# Fitting an antibody to the helical face of the NrdR ATP-cone domain

A helical surface that mixes arginines, glutamates and glutamines with small hydrophobic patches is an awkward thing to bind. Polar groups give up water when covered, and a charge that suits one residue may repel its neighbor. That was the problem posed by the ATP-cone domain of the transcriptional repressor NrdR from Anaeromyxobacter sp., and the binder was an antibody Fv. All structures and binding effects here were computed from models, not measured.

Target sequence: PQVVKKDGRREAFDRAKIVEGVATACQKRPVSTEQVEALVSAVERQVQELGEREIRTTVIGEAVMQRLRTLDEVAYVRFASVYRAFRDVGE

Starting Fv: VH: QVQLVQSGAEVKKPGASVKVSCKGSGYTFQYNPLHWVRQAPGQRLEWIGEIFIEYNKPKYNQKFKGRVTLTVDISASTAYMELSSLRSEDTAVYYCARDLFLRGFDIWGQGTLVTVSS VL: DVVMTQSPLSLPVTPGEPASISCRSSQSIEESKGYIYLNWYLQKPGQSPQLLIYGTDNRASGVPDRFSGSGSGTDFTLKISRVEAEDVGVYYCMQTSLRSNTFGQGTKVEIK

In silico complex, binder last:
């Protein structure tokens, strides 16, 4: 599906960008590279199962945060803080 | 298509336990959390808890913590809710529901009537 | 705990007329509070609940456009622009968050 940014721009789903963001949040945490890859694959599949032609970036961010909170609460807080403050870039 | 099918009705005595199953089909079971909700006769819907299936991590409504256990068998695409120390006020229809993240509980099981009587 | 309060609890309606159901939360529903959202469900007689509205104002797949949701903060509304006979049942609002989910008492809509 296409990803709709807050400023209205559209782009393809960029798995590598999500992996990078999650990996950054997980620095120095007991979360393996394999766990990060599995998390992002699960987000990808969850988004695909919505069956929507276009999705907002907030959906992706929340899907990531939902999983991070379960996996590692510190990583969750790091991701949420950066995501809310910065990833709404069209501001 | 996508569906959740629950185990059949149960009749239990006070103090016993019940285990209700919920089998998913038509979608990738582990990537959407599954919720349990009950409805006593004439009462509102009441959230029992959820299980984040891929991590096997349950979360419980505090009202039920200590009496409810949520588990999953991913290979069988089946989730289970076990409620112990049953009381007459636990008589209700118990539902499982798929959490289609940010899209609500979009698919519900047919419900399982659990009757607790002496 | 967040308490969800619906009004009215019983709503007799005439087919073709509009209907409105109010849902109030005991705490403000905001994204910053763990992604709290407000959803609406309909439970038709003898059936499992079905999703109508998610995230305050988005219709679920297959839901007719006579259903609409609105609101913010603590006050939310479900409207049916022209009630049809098939719309009878109990309507529930539900707050959904990363911590918990709480339903309102339900509003029974029936033909008078």
């Amino acid at each position: 599906p296409q990803v709709v940014k807050k400023d209205g721009r559209r782009e393809a789903f960029d798995r590598a960008k999500i992996v990078e963001g999650v990996a950054t949040a997980c620095q120095k945490r007991p979360v393996s590279t394999e766990q990060v890859e599995a998390l992002v694959s699960a987000v990808e599949r969850q988004v695909q199962e919505l069956g929507e032609r276009e999705i907002r970036t907030t959906v992706i961010g929340e899907a990531v945060m939902q999983r991070l909170r379960t996996l590692d609460e510190v990583a969750y807080v790091r991701f949420a803080s950066v995501y809310r403050a910065f990833r709404d870039v069209g501001e | 298509q996508v569906q959740l099918v629950q185990s059949g009705a149960e009749v239990k005595k006070p103090g016993a336990s019940v285990k209700v199953s919920c089998k998913g089909s038509g979608y990738t079971f582990q990537y959407n959390p599954l919720h349990w909700v009950r409805q006593a006769p004439g009462q509102r819907l009441e959230w029992i808890g959820e299980i984040f299936i891929e991590y096997n991590k349950p979360k419980y409504n505090q009202k039920f913590k200590g009496r409810v256990t949520l588990t999953v068998d991913i290979s069988a695409s089946t989730a289970y809710m076990e409620l112990s120390s049953l009381r007459s006020e636990d008589t209700a229809v118990y539902y499982c529901a798929r959490d289609l993240f940010l899209r609500g509980f979009d698919i519900w099981g047919q419900g399982t009537l659990v009757t607790v009587s002496s | 705990d967040v308490v969800m309060t619906q009004s009215p609890l019983s709503l007799p309606v005439t087919p073709g007329e509009p209907a409105s159901i109010s849902c109030r939360s005991s705490q403000s529903i905001e994204e910053s509070k763990g992604y709290i959202y407000l959803n609406w469900y309909l439970q038709k007689p003898g059936q499992s609940p079905q999703l109508l509205i998610y995230g305050t104002d988005n219709r679920a797949s297959g839901v007719p456009d006579r259903f609409s949701g609105s609101g913010s903060g603590t006050d939310f509304t479900l409207k049916i622009s022209r009630v049809e006979a098939e719309d009878v049942g109990v309507y529930y609002c539900m707050q959904t968050s990363l911590r918990s989910n709480t339903f309102g008492q339900g509003t029974k809509v029936e033909i008078k």

Numbering runs sequentially along each chain, without an antibody scheme. Antibody residues are labelled heavy-chain or light-chain, and unlabelled contact partners belong to NrdR.

## Round 1: light-chain E31K

Light-chain Glu31, in CDR-L1, had no consistent target contact before E31K reversed its charge. The variant ranked about level with the starting design, which remained the baseline. The lysine made a backbone hydrogen bond with Arg84, an interaction that probably owed little to its charge.

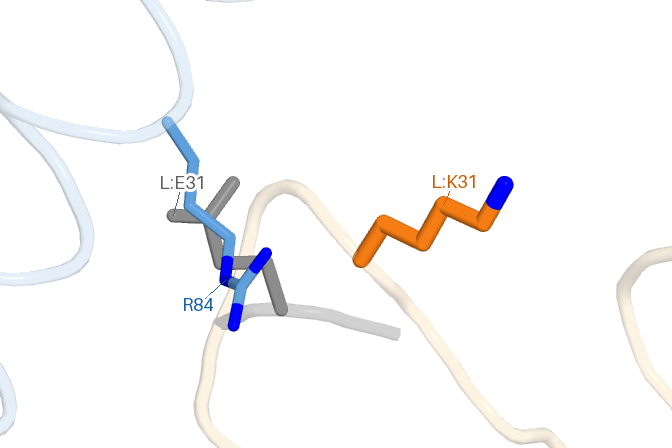
Light-chain E31K near Arg84, with the old binder overlaid on the new pose, the old side chain gray, the new one orange and target residues blue. The close-ups each come from a single predicted structure, whose polar contacts are dashed; a bond that most other predictions lack is treated as absent in the text.

## Round 2: heavy-chain Y31D and D99E

Heavy-chain Tyr31, in CDR-H1, lay against Ala42 and Arg45, hydrogen-bonded to Arg45 and made a backbone hydrogen bond with Arg67. Heavy-chain Asp99, in CDR-H3, only grazed Gln66. With Y31D and D99E, the design was predicted to bind far more tightly and became the baseline.

The new Asp31 formed salt bridges with Arg45 and Arg67 and backbone hydrogen bonds with Gln46 and Arg67, despite sitting near the negative Glu49. The new Glu99 paired with Arg69 and made a backbone hydrogen bond with Gln66. Matching carboxylates to these arginines likely explained the gain, though neither mutation was tested alone.

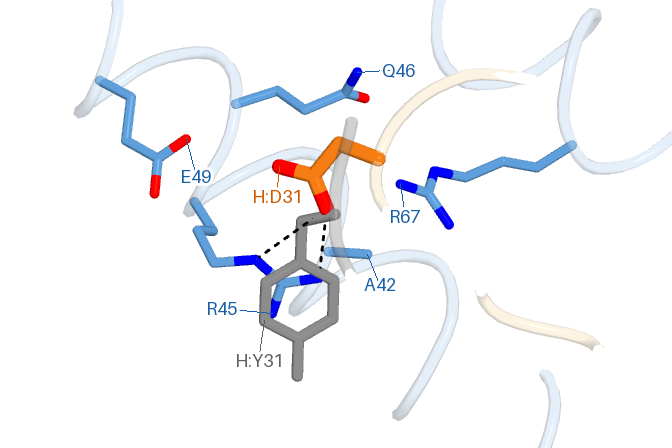
Heavy-chain Y31D among Ala42, Arg45, Gln46, Glu49 and Arg67.

## Round 3: heavy-chain Q30K and R103L

Heavy-chain Gln30, in CDR-H1, had no regular partner, while heavy-chain Arg103, in CDR-H3, formed a salt bridge with Glu62. After Q30K and R103L the modelled interaction got weaker, and both were dropped.

The lysine sat near the positive Arg45, the leucine merely brushed Leu50 and Val59, and the antibody shifted on the target. Repulsion, the missing salt bridge or both could have been responsible.

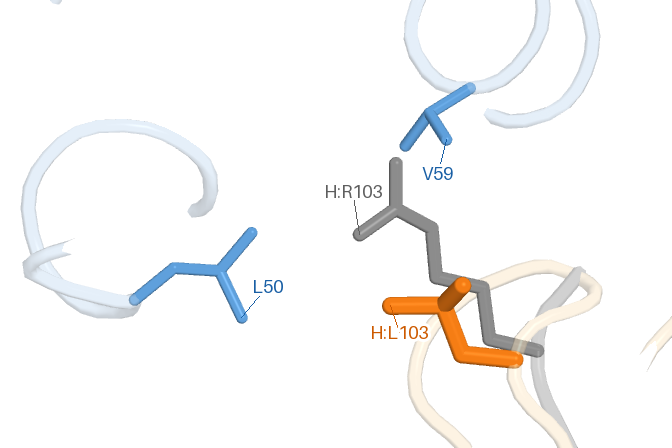
Heavy-chain R103L near Leu50 and Val59, with the old binder overlaid on the new pose.

## Round 4: heavy-chain R103L

Here R103L alone replaced the heavy-chain arginine that paired with Glu62. It was expected to reduce affinity and was not kept. The leucine rested against Val59, but this hydrophobic contact apparently could not replace the charge pair. Heavy-chain Thr28 also lost a hydrogen bond to Glu49.

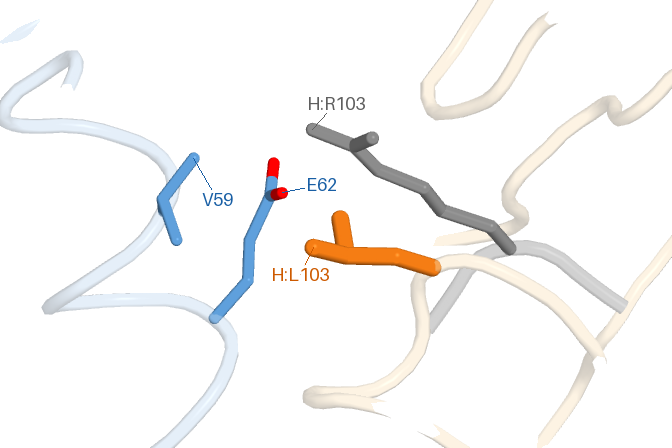
Heavy-chain R103L beside Val59 and Glu62.

## Round 5: light-chain T96D

Light-chain Thr96, in CDR-L3, just reached Arg69, and T96D put an acid there. Predicted binding hardly moved, so the baseline stood.

The aspartate gained a salt bridge and a backbone hydrogen bond with Arg69, while some heavy-chain contacts slipped. That arginine already had heavy-chain Glu99 as a partner, so another acid may have had little to add.

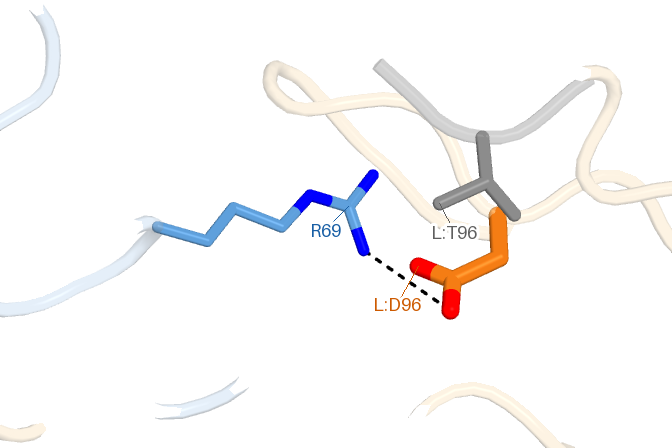
Light-chain T96D beside Arg69.

## Round 6: heavy-chain N32Y

Heavy-chain Asn32, in CDR-H1, made only glancing contact with Gln46 and Gln66. N32Y ranked better and was carried forward.

The tyrosine packed against Gln46 and hydrogen-bonded to Glu49. It plausibly suited this polar spot because its ring could cover a glutamine while its hydroxyl offered a donor beyond asparagine's reach.

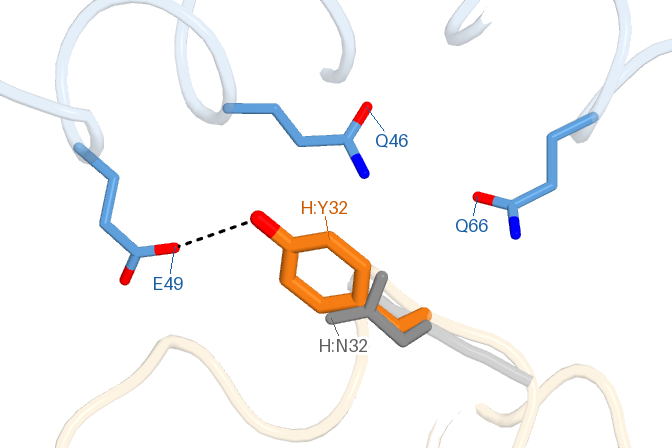
Heavy-chain N32Y with Gln46, Glu49 and Gln66.

## Round 7: heavy-chain T28Y and F101T

Heavy-chain Thr28, in CDR-H1, hydrogen-bonded to Glu49. Heavy-chain Phe101, in CDR-H3, nestled among Gln46, Val59, Glu62 and Ala63. The design carrying T28Y and F101T was predicted to bind more weakly and was set aside.

The tyrosine touched Glu49 without the old hydrogen bonds. The new threonine hydrogen-bonded to Gln46 and touched Glu62 and Gln66, but no longer covered Val59 or Ala63. Losing that nonpolar packing was a plausible cost, although the two mutations could not be separated.

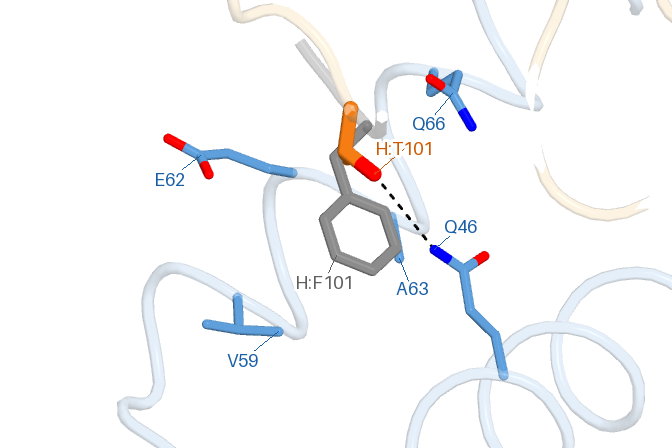
Heavy-chain F101T among Gln46, Val59, Glu62, Ala63 and Gln66.

## Round 8: heavy-chain E99K

E99K reversed the charge of heavy-chain Glu99, which held a salt bridge with Arg69 and a backbone hydrogen bond with Gln66. It ranked worse, and glutamate stayed. The lysine lost both interactions, scarcely touching Gln66 in a shifted complex. This supported the idea that an acid suited the position facing Arg69.

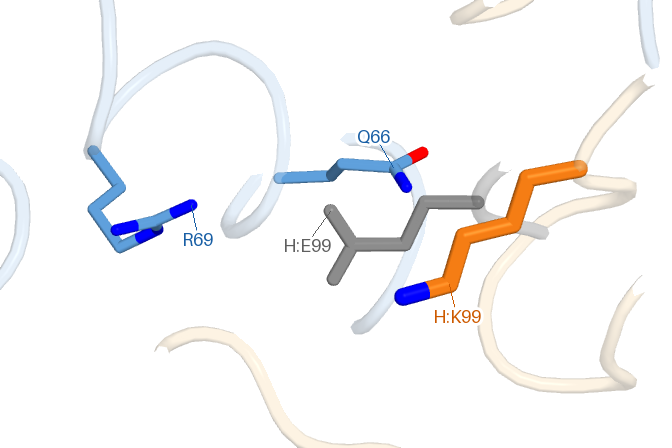
Heavy-chain E99K near Gln66 and Arg69.

## Round 9: light-chain E31Y

In the current baseline, light-chain Glu31 hydrogen-bonded to Tyr76 and formed a salt bridge with Arg84. E31Y left the modelled interaction essentially unchanged and was not adopted.

The tyrosine only skimmed Arg84, but light-chain Ser32 and Gly34 picked up backbone hydrogen bonds with that arginine. The loop may simply have exchanged contacts of similar worth.

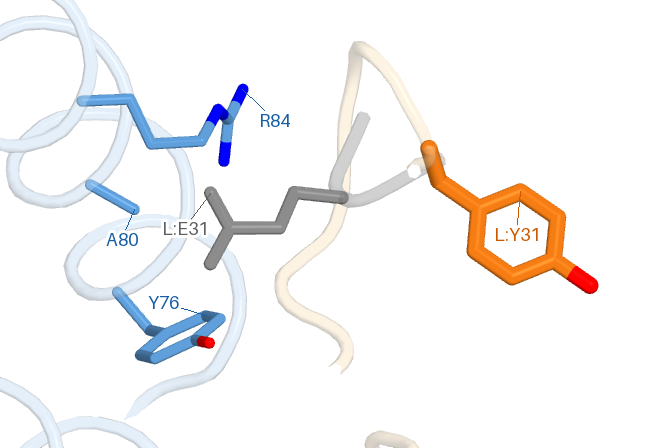
Light-chain E31Y near Tyr76, Ala80 and Arg84.

## Round 10: heavy-chain P33T

Heavy-chain Pro33, in CDR-H1, sat against Gln66. P33T weakened the modelled interaction, so proline was retained.

The threonine made little contact with Gln66. Heavy-chain Phe52 also lost its packing there, as did heavy-chain Tyr55 on Thr70. Proline's rigid ring may have helped position its neighbors as well as providing contact itself.

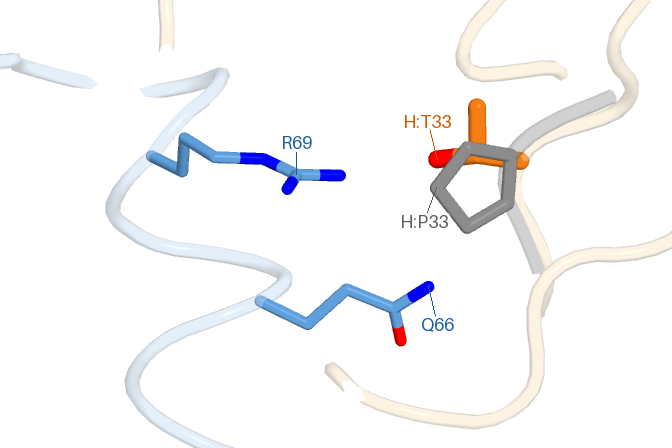
Heavy-chain P33T near Gln66 and Arg69.

## Round 11: heavy-chain F52D and light-chain E31D

Heavy-chain Phe52, in CDR-H2, lay across Gln66, Arg67 and Thr70, while light-chain Glu31 engaged Tyr76 and Arg84. Changing both to aspartate gave a similar ranking, and the baseline held.

Heavy-chain Asp52 touched and hydrogen-bonded to Thr70, and light-chain Asp31 preserved the Arg84 salt bridge. The new polar contact may have offset the lost ring, but the paired mutations left that uncertain.

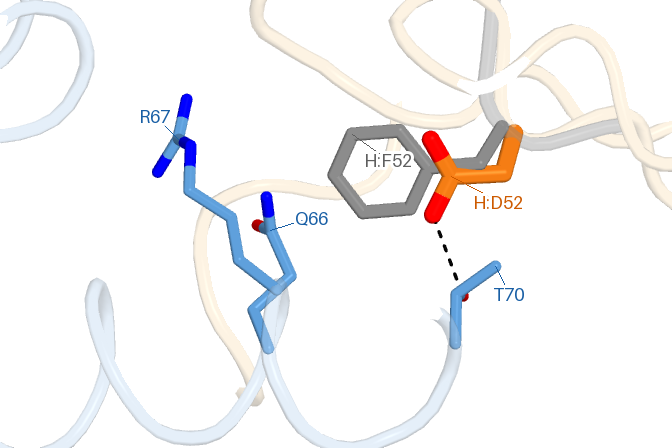
Heavy-chain F52D with Gln66, Arg67 and Thr70.

## Round 12: heavy-chain E99S and light-chain L98I

Heavy-chain Glu99 engaged Arg69 and Gln66, and light-chain Leu98, in CDR-L3, leaned on Arg69, Glu73 and Tyr76. Together, E99S and L98I were expected to reduce affinity slightly, and neither was kept.

The serine hydrogen-bonded to Gln66 and the isoleucine still touched Glu73 and Tyr76, but both positions lost Arg69. Either loss could have explained the small decline, perhaps softened by heavy-chain Leu102 packing against that arginine.

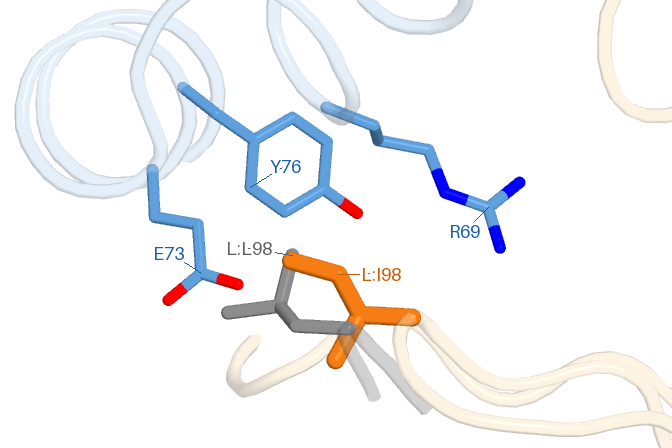
Light-chain L98I near Arg69, Glu73 and Tyr76.

## Round 13: heavy-chain Y27N and Y55Q

Heavy-chain Tyr27, in CDR-H1, lightly touched Glu49, and heavy-chain Tyr55, in CDR-H2, rested on Thr70. Exchanging both rings for amides ranked worse, leaving the baseline in place.

The replacements kept much the same contacts, so the cause may have been indirect. Heavy-chain Thr28 lost its hydrogen bonds to Glu49 and heavy-chain Asp31 its backbone bond with Arg67, suggesting a disturbed CDR-H1. Neither mutation could be singled out.

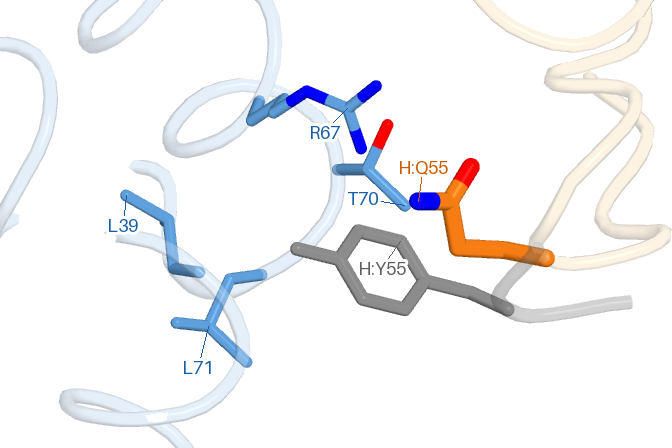
Heavy-chain Y55Q near Leu39, Arg67, Thr70 and Leu71.

## Round 14: heavy-chain Y55L

Y55L put an aliphatic side chain where heavy-chain Tyr55 met Thr70. Binding was predicted to be weaker, and tyrosine stayed.

The leucine contacted Leu71 instead, and some contacts with Gln46, Gln66 and Tyr76 disappeared elsewhere. Alongside the glutamine variant, this suggested that tyrosine's broad ring and polar tip offered something the smaller side chains lacked.

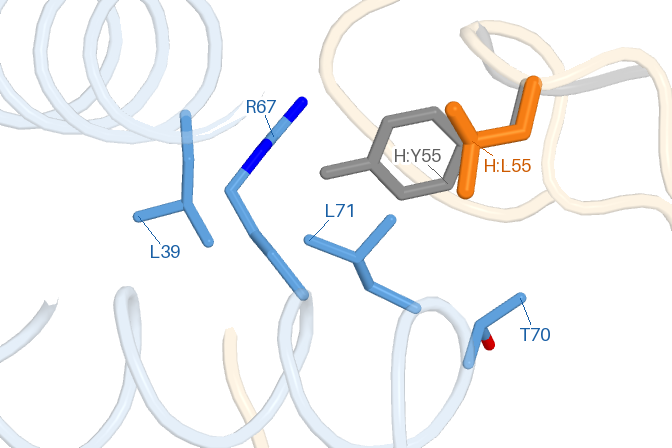
Heavy-chain Y55L near Leu39, Arg67, Thr70 and Leu71.

## Round 15: heavy-chain Q30K and light-chain Y37F

Neither heavy-chain Gln30 nor light-chain Tyr37, in CDR-L1, had a lasting target contact. Q30K with Y37F was expected to enhance affinity slightly, and both entered the baseline.

The lysine again sat near the like-charged Arg45, and the phenylalanine only grazed Tyr76, which did not explain the gain. A new hydrogen bond from heavy-chain Tyr55 to Arg67 may have contributed, but neither mutation could be credited individually.

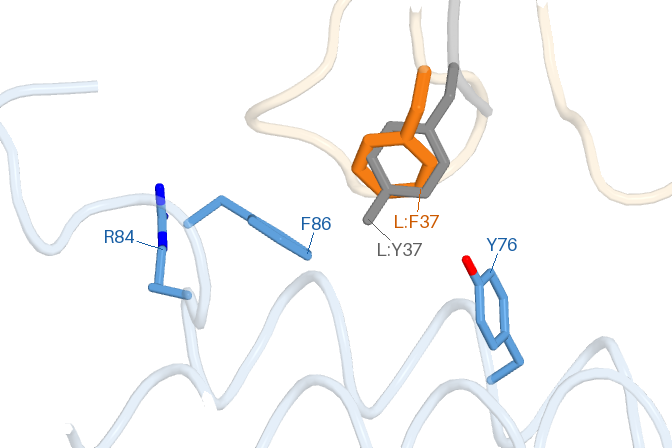
Light-chain Y37F near Tyr76, Arg84 and Phe86.

## Round 16: heavy-chain I53P and light-chain T96S

Heavy-chain Ile53, in CDR-H2, and light-chain Thr96 had no persistent target partners in this baseline. I53P with T96S made no appreciable difference to the ranking and was not retained. Neither replacement engaged NrdR, which probably explained the indifference.

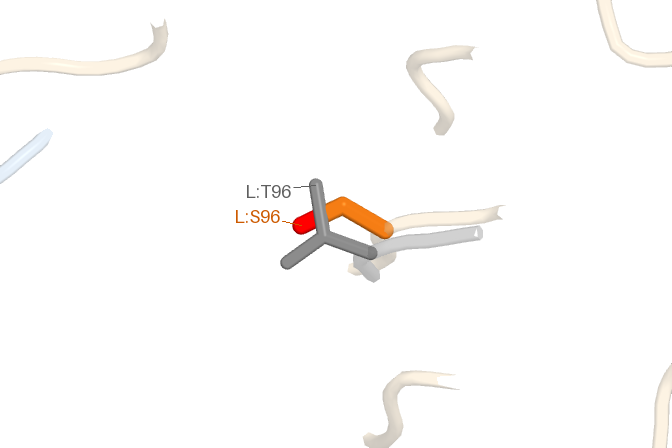
Light-chain T96S, with no target residue near enough to draw.

## The resulting design

The best design overall came from round 15 and ranked far better than the start, with a confidently predicted interface. It carried heavy-chain Q30K, Y31D, N32Y and D99E, plus light-chain Y37F.

Final Fv: VH: QVQLVQSGAEVKKPGASVKVSCKGSGYTFKDYPLHWVRQAPGQRLEWIGEIFIEYNKPKYNQKFKGRVTLTVDISASTAYMELSSLRSEDTAVYYCARELFLRGFDIWGQGTLVTVSS VL: DVVMTQSPLSLPVTPGEPASISCRSSQSIEESKGYIFLNWYLQKPGQSPQLLIYGTDNRASGVPDRFSGSGSGTDFTLKISRVEAEDVGVYYCMQTSLRSNTFGQGTKVEIK

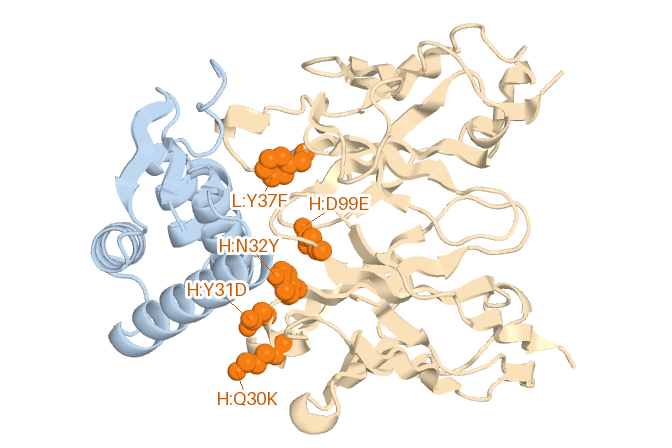
The final complex, with NrdR pale blue, the antibody pale orange and side chains that differ from the start as orange spheres.

## What this target wanted

The predictions favored complementary charges in specific places: heavy-chain Asp31 between Arg45 and Arg67, heavy-chain Glu99 facing Arg69, and heavy-chain Arg103 facing Glu62. Around these they favored heavy-chain rings, with Tyr32 against the target's Gln46, Pro33 against its Gln66 and Tyr55 against its Thr70. Heavy-chain Phe101 over Val59 and Ala63 probably belonged in this group, although it was never changed alone.

The models disfavored a lysine at heavy-chain position 99, a leucine in place of the Glu62 salt bridge, and the tested replacements of heavy-chain Pro33 and Tyr55. Light-chain positions 31 and 96 tolerated changes without benefit, even when a new salt bridge formed. The predicted preference was for pairing the central charges while preserving the heavy-chain packing around them.